# Shaping an antibody against an archaeal adenylyltransferase

The target was nicotinamide-nucleotide adenylyltransferase from Saccharolobus solfataricus, an enzyme of NAD biosynthesis.

Target sequence: MSRGLYPGRFQPFHLGHLNVIKWSLERVDELIILVGSSQESHTVTNPFTAGERVEMIRNSLKDVGMDLSRIYIIPMPDILMNNIWAHYVSTYTPKFEVVFARNPLVVRIFKEAGYKVEIPPAFNREKYNSTYIRRLIILNDNWSELVPKPVYKYILEIKGDQRLREIVGTDK

The binder was an antibody Fv, with its VH and VL chains each numbered sequentially.

Starting design: VH: EVQLVESGPSLVKPSQTLSLTCSVTGDSVSSGAWNWIRKFPGNKLEFMGYILGSGIKYYKPSLKSRISITRDTSKNQYFLQLNSVTAEDTATYYCARVRFGLEEGEELEVYWGQGTSVTVSS VL: DIQMTQTTSSLSASLGDGITISCRASQDIKKYLNWYQQKPDGTVKLLIYYADFLKSGVPSRFSGSGSGTDYSLTISNLEQEDIATYFCQQAYSPNPTFGGGTKLEIK

Predicted complex (target, then binder):
């Protein structure tokens, strides 16, 4: 049995993330989706709570018919002035053998801790980009095609689009 | 652009409590990691502690008995209280915000305030 | 606590020169080391994180290296704006600690 780790912030979860998850599950039997910066919410760069992000991810994977018995979704807070983490991550997660990440710092940290790291392909990263999607939400522009349908529905249901626009209005 | 500005008294008498404010713009103190750091005469820097947006706190063990870090989210400020000060607490005090990224293109972000000088003397 | 040592407290150099600032940790810190620049006006900014990642917006004449207990900041082709005090800081433990600083002057 093999298990991988896929860290991200998922603010929000988008089709690029979904494609990385699909790609990763072709390479391992199980996948841990690590929802990083879990303490962050209600800011321009982190508008959604960890619980909301878990909901978005789970609903999206269910919607595409994925076998959820192969998936762990684990929130992980940041700590302090360090990006550490292989030790903290290994403490709060089931054992894993490979990390799937594109961020160079994340790659370096897990390689230094002795983990195998594979870099997933970029899936249209100009388009599938949380920063770009958050900007479209703020501008009330069309973002529905950039996220899984359950993410679009959920954000509207919780009025997350209004939340983000209100945050921008108070952080001027 | 995240900006942090320290304010408070420049002179405090021994045995009193030092109280400092960090005023934040461009970000919300209700989220993130919010630090206090001081620089002694002779350029020695000391990490003092932090408060997270959630309210969770960490204090350097040697200061734990006399330090308190709090926040006021409605004013977008966080605060340092240091009790029972002595001349050894004379320093420039900085607030700092730390954020790190996990997604492609994100990097470590550390934003420092300009610092405020505090002298402890009678 | 992890002790961070910058044995050189000040350096004097000419425009266009290269310099190296050393930082030693009392134990292996696994490259969890940051470099900060403090300008004379008091402004502090991050230059290098995790030993050798250059922060965006920092000129490429700055570089970091090292592993284990021994780390270095190198500045090539010195410019007037590089007049500052440089601090290393370990980010390995929950209680981060700083080196004593190295003041750079241009003669």
């Amino acid at each position: 049995m093999s298990r991988g780790l896929y860290p991200g912030r998922f603010q929000p979860f988008h089709l690029g993330h979904l494609n990385v998850i699909k790609w990763s599950l072709e390479r391992v039997d199980e996948l841990i989706i690590l929802v990083g910066s879990s303490q962050e919410s209600h800011t321009v760069t982190n508008p959604f709570t960890a619980g909301e992000r878990v909901e978005m991810i789970r609903n999206s994977l269910k919607d595409v018919g994925m076998d959820l018995s192969r998936i762990y979704i684990i929130p992980m807070p940041d700590i302090l002035m360090n990006n550490i983490w292989a030790h903290y991550v290994s403490t709060y997660t089931p054992k894993f053998e490979v990390v799937f990440a594109r961020n160079p710092l994340v790659v370096r940290i897990f390689k230094e801790a002795g983990y195998k790291v594979e870099i997933p392909p970029a899936f249209n990263r100009e388009k599938y980009n949380s920063t770009y999607i958050r900007r479209l939400i703020i501008l009330n522009d069309n973002w529905s095609e950039l996220v899984p349908k359950p993410v679009y529905k959920y954000i509207l249901e919780i009025k997350g689009d209004q939340r983000l626009r209100e945050i921008v209005g108070t952080d001027k | 652009e995240v900006q942090l500005v320290e304010s408070g008294p420049s002179l405090v008498k021994p045995s009193q409590t030092l109280s400092l404010t960090c005023s934040v713009t461009g970000d919300s103190v209700s989220s993130g990691a919010w630090n206090w750091i001081r620089k002694f005469p002779g350029n020695k820097l000391e990490f003092m502690g932090y408060i997270l947006g959630s309210g969770i706190k960490y204090y350097k063990p040697s200061l734990k008995s006399r330090i308190s870090i709090t926040r006021d989210t409605s004013k977008n400020q966080y605060f340092l209280q240091l009790n029972s000060v002595t001349a050894e607490d004379t320093a420039t005090y900085y607030c700092a915000r730390v954020r790190f990224g996990l997604e492609e293109g994100e990097e470590l972000e550390v934003y420092w305030g300009q610092g405020t000088s505090v002298t402890v003397s009678s | 606590d992890i002790q961070m040592t910058q044995t050189t407290s000040s350096l004097s150099a000419s425009l266009g020169d290269g310099i190296t600032i050393s930082c030693r940790a009392s134990q292996d810190i696994k490259k969890y080391l940051n470099w900060y620049q403090q300008k004379p006006d008091g402004t502090v900014k991050l230059l290098i994180y995790y030993a050798d990642f250059l922060k965006s917006g920092v000129p490429s004449r700055f570089s970091g290296s090292g592993s284990g207990t021994d780390y270095s900041l190198t500045i090539s082709n010195l410019e007037q704006e590089d007049i500052a005090t440089y601090f290393c800081q370990q980010a390995y433990s929950p209680n981060p600690t700083f080196g004593g600083g190295t003041k750079l002057e241009i003669k």

The site on the target combined a basic region around Arg9, Arg102 and Arg125, a loop from Asp78 to Asn83, and a helix running through Leu105, Arg108 and Glu112. Below, binder residues carry a VH or VL label, and unlabeled residues belong to the target.

All structures and binding outcomes here are computational predictions, and none has been tested experimentally.

## Design 1: VH 101 and 104

With arginine in place of VH Gly101 and glycine in place of VH Glu104, the antibody was expected to be a far weaker binder than the starting design. VH Glu104 had formed salt bridges with Arg102 and Arg125, while VH Gly101 had grazed Asn103 and Val106. The variant had no reliable pose. Removing an acid and adding a bulky cation could each be costly in this basic region.

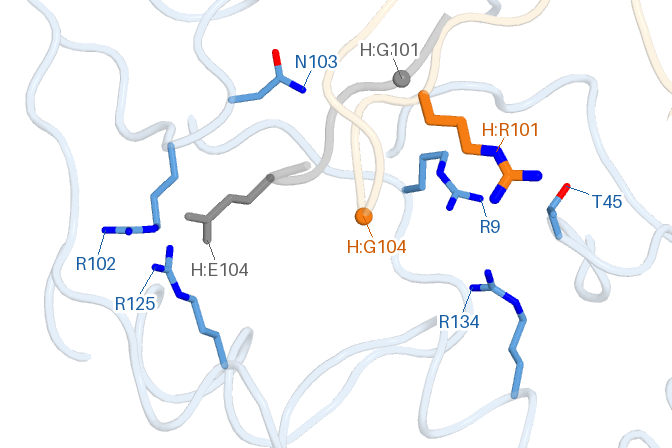
VH Gly101 to arginine and VH Glu104 to glycine, laid onto the earlier pose near Arg102, Asn103 and Arg125, with old side chains gray, new ones orange and target residues blue. The close-ups each come from a single predicted structure, whose polar contacts are dashed; a bond that most other predictions lack is treated as absent in the text.

## Design 2: VH 108

Isoleucine in place of VH Leu108 was expected to make little difference. Neither side chain touched the target consistently, so reshaping this hydrophobic residue probably had little to act on.

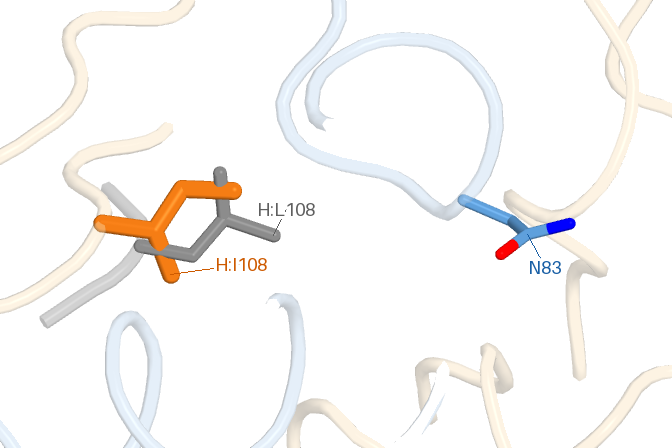
Isoleucine in place of VH Leu108, shown with Asn83.

## Design 3: VH 104 and 106

Threonine in place of VH Glu104, with glutamine in place of VH Glu106, underperformed badly in silico. The two CDR-H3 glutamates had paired with Arg102, Arg125 and Arg9, and without them no dependable pose emerged. Neutral polar groups can make hydrogen bonds but cannot balance arginine's charge, which may explain the loss.

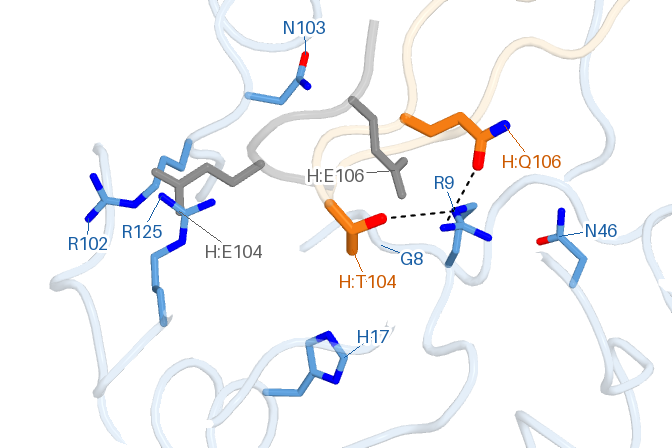
VH Glu104 to threonine and VH Glu106 to glutamine, with Arg9, Arg102 and Arg125.

## Design 4: VL 32 and 49

Serine in place of VL Tyr32 and histidine in place of VL Tyr49 were together expected to hurt. VL Tyr32 had rested against Ile84, whereas serine only brushed Asn83. The histidine kept its predecessor's contact with Leu105. Elsewhere, VH Phe100 lost contact with Trp85. Reduced aromatic packing was a plausible cause, though neither swap was tried alone.

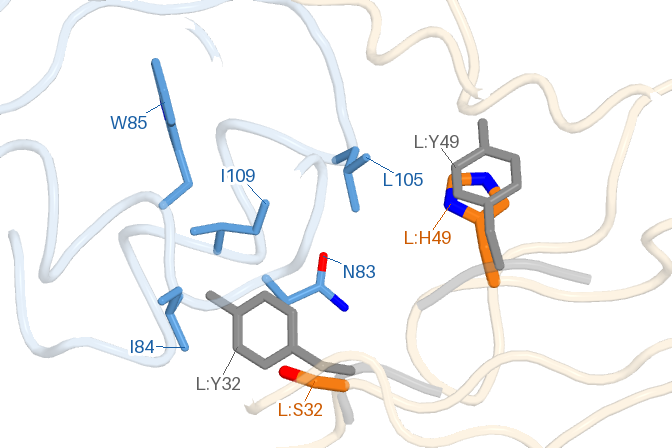
VL Tyr32 to serine and VL Tyr49 to histidine, with Asn83, Ile84 and Leu105.

## Design 5: VL 53

Putting serine in place of VL Phe53 gave what was expected to be a much weaker binder. The ring had covered Pro104, Leu105 and Arg108, and the variant could not be placed with confidence. A small hydroxyl side chain was presumably a poor cover for this largely nonpolar patch.

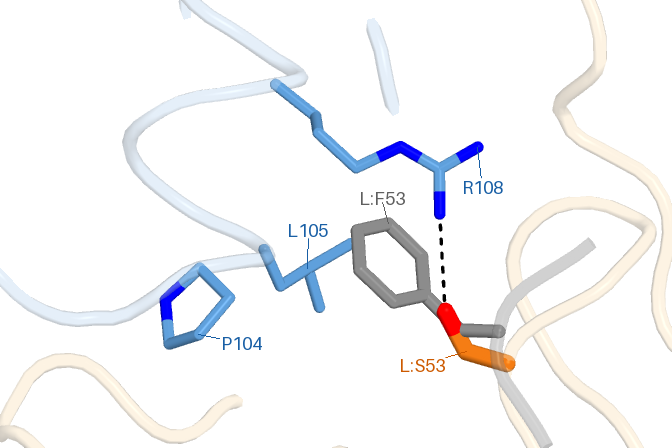
Serine in place of VL Phe53, beside Pro104, Leu105 and Arg108.

## Design 6: VH 108

Asparagine in place of VH Leu108 performed about as well as the starting design in silico. Leucine had made no stable contact, and asparagine merely grazed Leu105. This peripheral position seemed to accept either polar or hydrophobic chemistry.

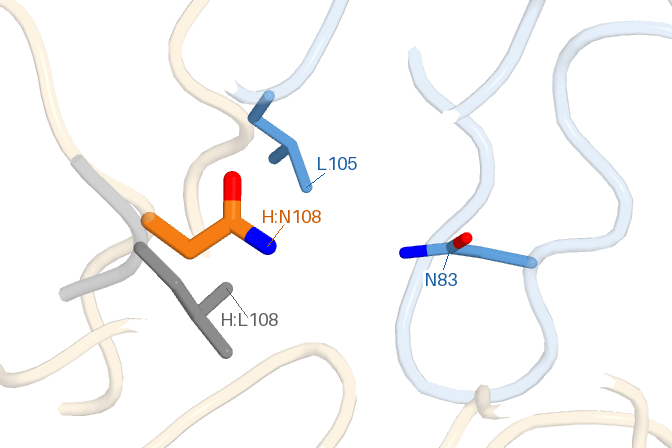
Asparagine in place of VH Leu108, with Asn83 and Leu105.

## Design 7: VL 32

Tryptophan in place of VL Tyr32 was expected to make a far stronger binder, and this became the best design so far. Tyrosine had touched Ile84, while tryptophan lay against Met81, Asn82, Asn83 and Ile109. Its broad double ring probably filled the space between loop and helix more completely.

The VH contacts shifted too. VH Phe100 reached Met81, and VH Arg99 and VH Gly101 gained hydrogen bonds to Thr45 and Asn103, while VH Arg97 lost its salt bridge to Glu40.

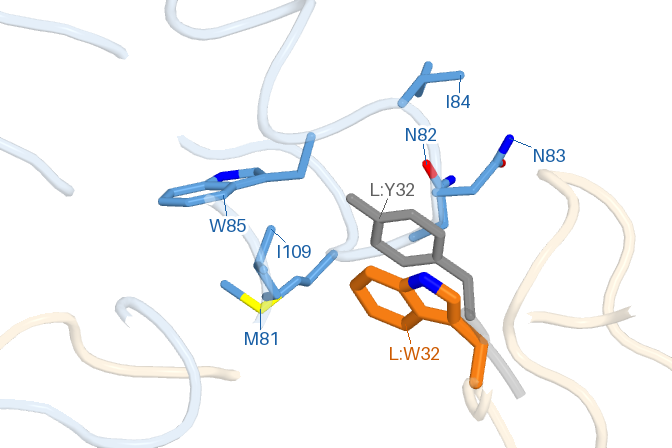
Tryptophan in place of VL Tyr32, among Met81, Asn82, Asn83, Ile84 and Ile109.

## Design 8: VH 106 and VL 49

Aspartate in place of VH Glu106, with glutamate in place of VL Tyr49, was expected to hurt greatly relative to the best design so far. The contacts did not readily explain this. Aspartate kept the Arg9 salt bridge and the backbone hydrogen bond to Asn103, and glutamate still touched Leu105. A charge against leucine may have been unfavorable, or the shorter acid may have strained CDR-H3.

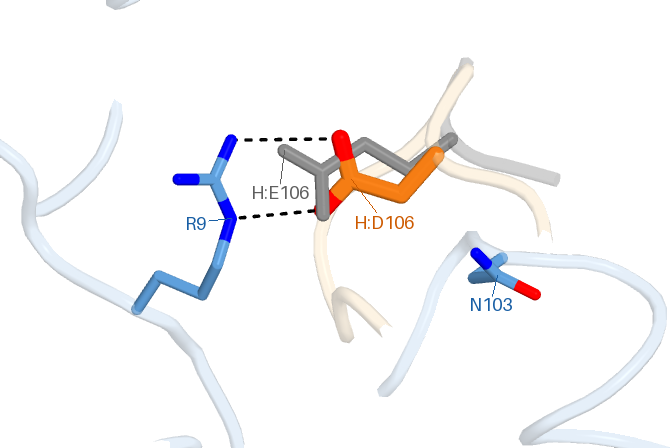
Aspartate in place of VH Glu106, with Arg9 and Asn103.

## Design 9: VH 32 and 106

A design with isoleucine in place of VH Gly32 and phenylalanine in place of VH Glu106 underperformed by a wide margin in silico. The glycine backbone had hydrogen-bonded to Glu40, whereas isoleucine pressed against Asp78. Phenylalanine retained the backbone bond to Asn103 but gave up the Arg9 salt bridge. Both swaps set hydrophobic groups near target charges, and either could have been responsible.

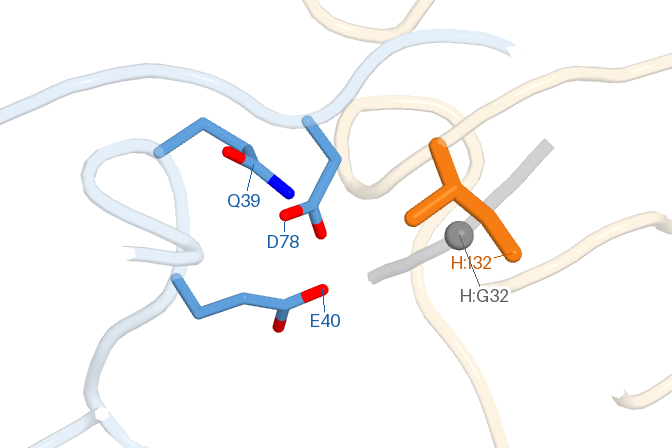
Isoleucine in place of VH Gly32, with Gln39, Glu40 and Asp78.

## Design 10: VL 52

Glycine in place of VL Asp52 was expected to weaken binding sharply. Aspartate had formed a salt bridge with Arg108, and glycine made no lasting contact. VL Trp32 also slipped off Met81, and VL Tyr92 lost a backbone hydrogen bond with Asn83. The charge pair may therefore have helped seat the wider VL surface.

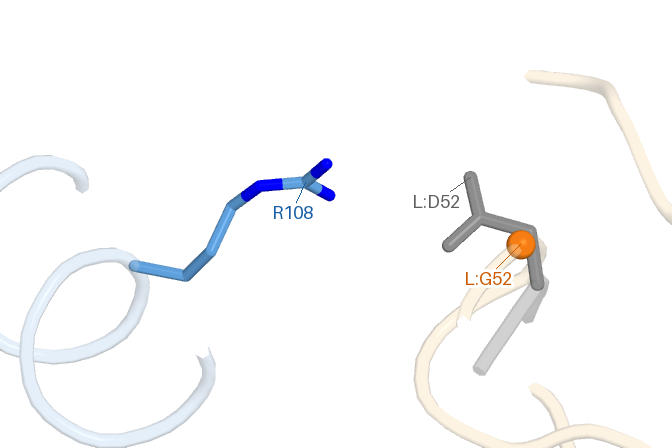
Glycine in place of VL Asp52, opposite Arg108.

## Design 11: VL 31 and 94

With histidine in place of VL Lys31 and asparagine in place of VL Pro94, the antibody outperformed the best design so far in silico, and both swaps were carried forward. Lysine had held a positive charge near Arg108, whereas the mostly neutral histidine hydrogen-bonded to Glu112. Proline had only skimmed Asn82, to which asparagine now made a hydrogen bond. Less repulsion and better polar pairing could both have contributed.

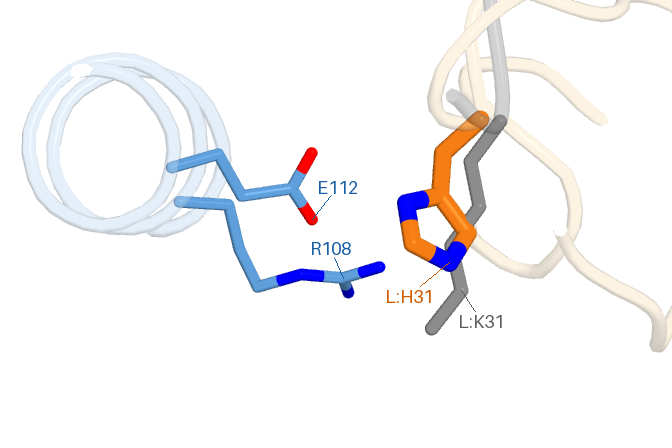
Histidine in place of VL Lys31, with Arg108 and Glu112.

## Design 12: VL 92

Histidine in place of VL Tyr92 was expected to neither help nor hurt. Like tyrosine, it lay against Asn83 and kept the hydrogen bonds to it, including one between the backbones. Either polar ring seemed adequate.

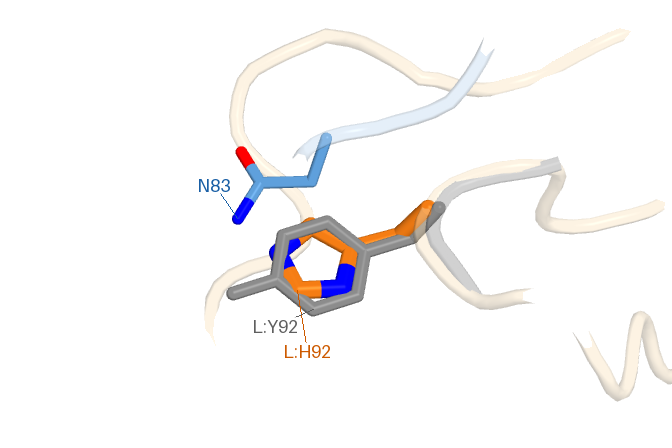
Histidine in place of VL Tyr92, beside Asn83.

## Design 13: VL 32 and 92

Tyrosine in place of VL Trp32, paired with serine in place of VL Tyr92, yielded what was expected to be a weaker binder. Tyrosine still met Asn82, Asn83 and Ile109 but missed Met81. Serine lost the packing and hydrogen bonds with Asn83. The result agreed with the earlier preference for tryptophan, leaving serine's share uncertain.

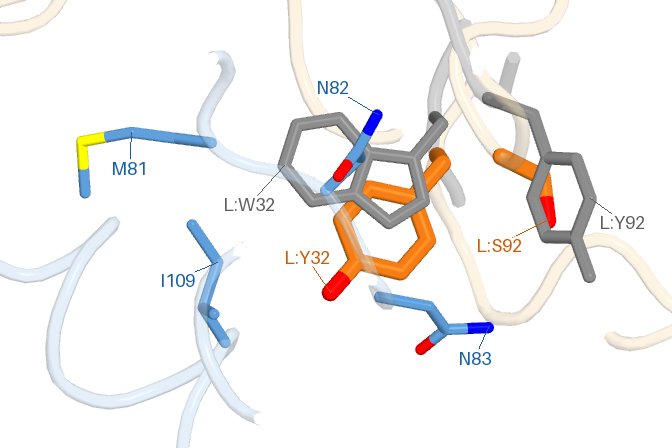
VL Trp32 to tyrosine and VL Tyr92 to serine, with Met81, Asn82, Asn83 and Ile109.

## Design 14: VL 50

Glutamine in place of VL Tyr50 roughly matched the best design so far in silico. Tyrosine had spanned Leu105, Arg108, Ile109 and Glu112, hydrogen-bonding to the last. Glutamine kept the Leu105 contact and formed hydrogen bonds with Arg108, which perhaps made up for the lost packing.

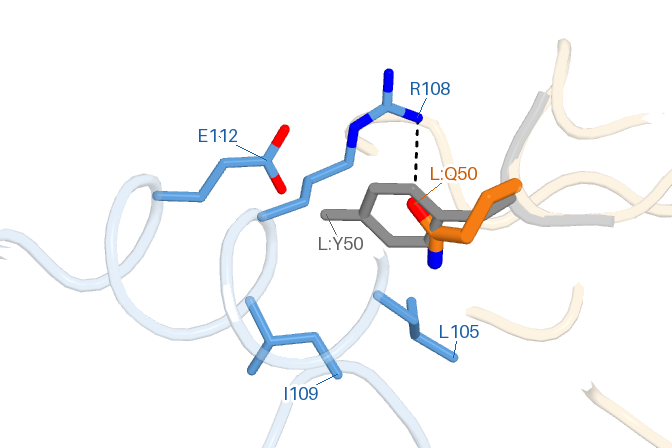
Glutamine in place of VL Tyr50, with Leu105, Arg108, Ile109 and Glu112.

## Design 15: VL 93

No real change in binding was expected from aspartate in place of VL Ser93. Both residues only brushed Asn82 and Asn83, and the added charge found no partner.

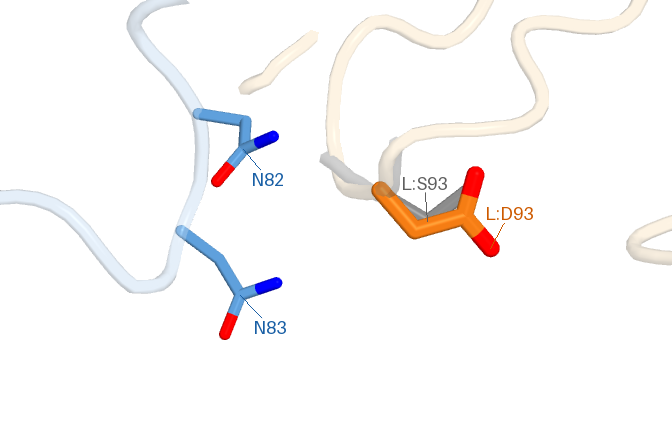
Aspartate in place of VL Ser93, near Asn82 and Asn83.

## Design 16: VL 93

Lysine in place of VL Ser93 also left predicted binding about level. It made the same glancing contacts, although VL Tyr92 lost a hydrogen bond to Asn83. Tolerance of both charges suggested that this side chain contributed little.

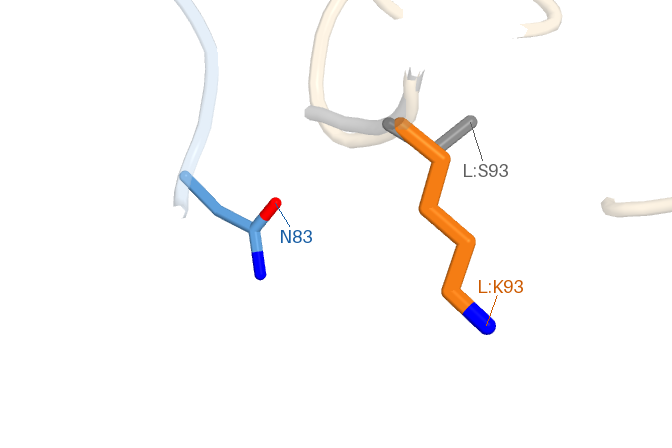
Lysine in place of VL Ser93, near Asn83.

## What this target wants from a binder

The best overall was design 11, carrying VL His31, VL Trp32 and VL Asn94. It had a confidently modeled interface and was expected to be a far stronger binder than the starting design.

Final design: VH: EVQLVESGPSLVKPSQTLSLTCSVTGDSVSSGAWNWIRKFPGNKLEFMGYILGSGIKYYKPSLKSRISITRDTSKNQYFLQLNSVTAEDTATYYCARVRFGLEEGEELEVYWGQGTSVTVSS VL: DIQMTQTTSSLSASLGDGITISCRASQDIKHWLNWYQQKPDGTVKLLIYYADFLKSGVPSRFSGSGSGTDYSLTISNLEQEDIATYFCQQAYSNNPTFGGGTKLEIK

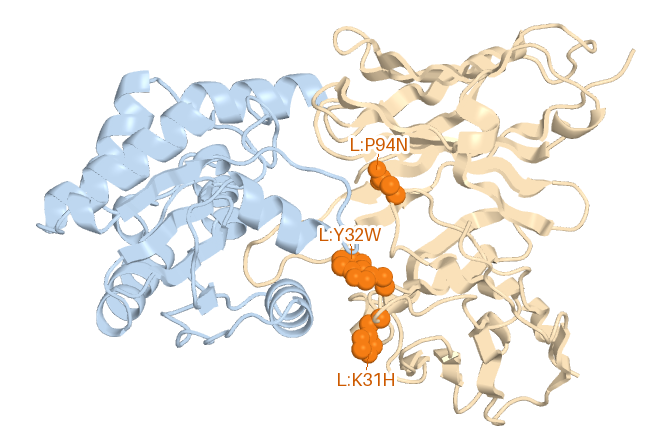
The final complex, with the target pale blue, the binder pale orange and side chains that differ from the start as orange spheres.

The predictions favored acids facing the target's arginines. VL Asp52 paired with Arg108, VH Glu104 with Arg102 and Arg125, and VH Glu106 with Arg9, although those two glutamates were only changed alongside other swaps. VH Glu103, never varied, hydrogen-bonded to His17 and the backbone of Arg9 and Phe10.

They also favored large aromatics, with VL Trp32 between Met81 and Ile109 and VL Phe53 over Pro104 and Leu105. As a pair, VL His31 and VL Asn94 added useful polar partners for Glu112 and Asn82. There was latitude at VH 108 and VL 93, while VL 92 accepted histidine and VL 50 glutamine.

The models argued against shrinking the rings at VL 32 and VL 53 or removing the acid at VL 52. With less certainty, they discouraged altering VH Glu104 and VH Glu106, replacing VL Tyr49, or adding bulk at VH Gly32 and VH Gly101.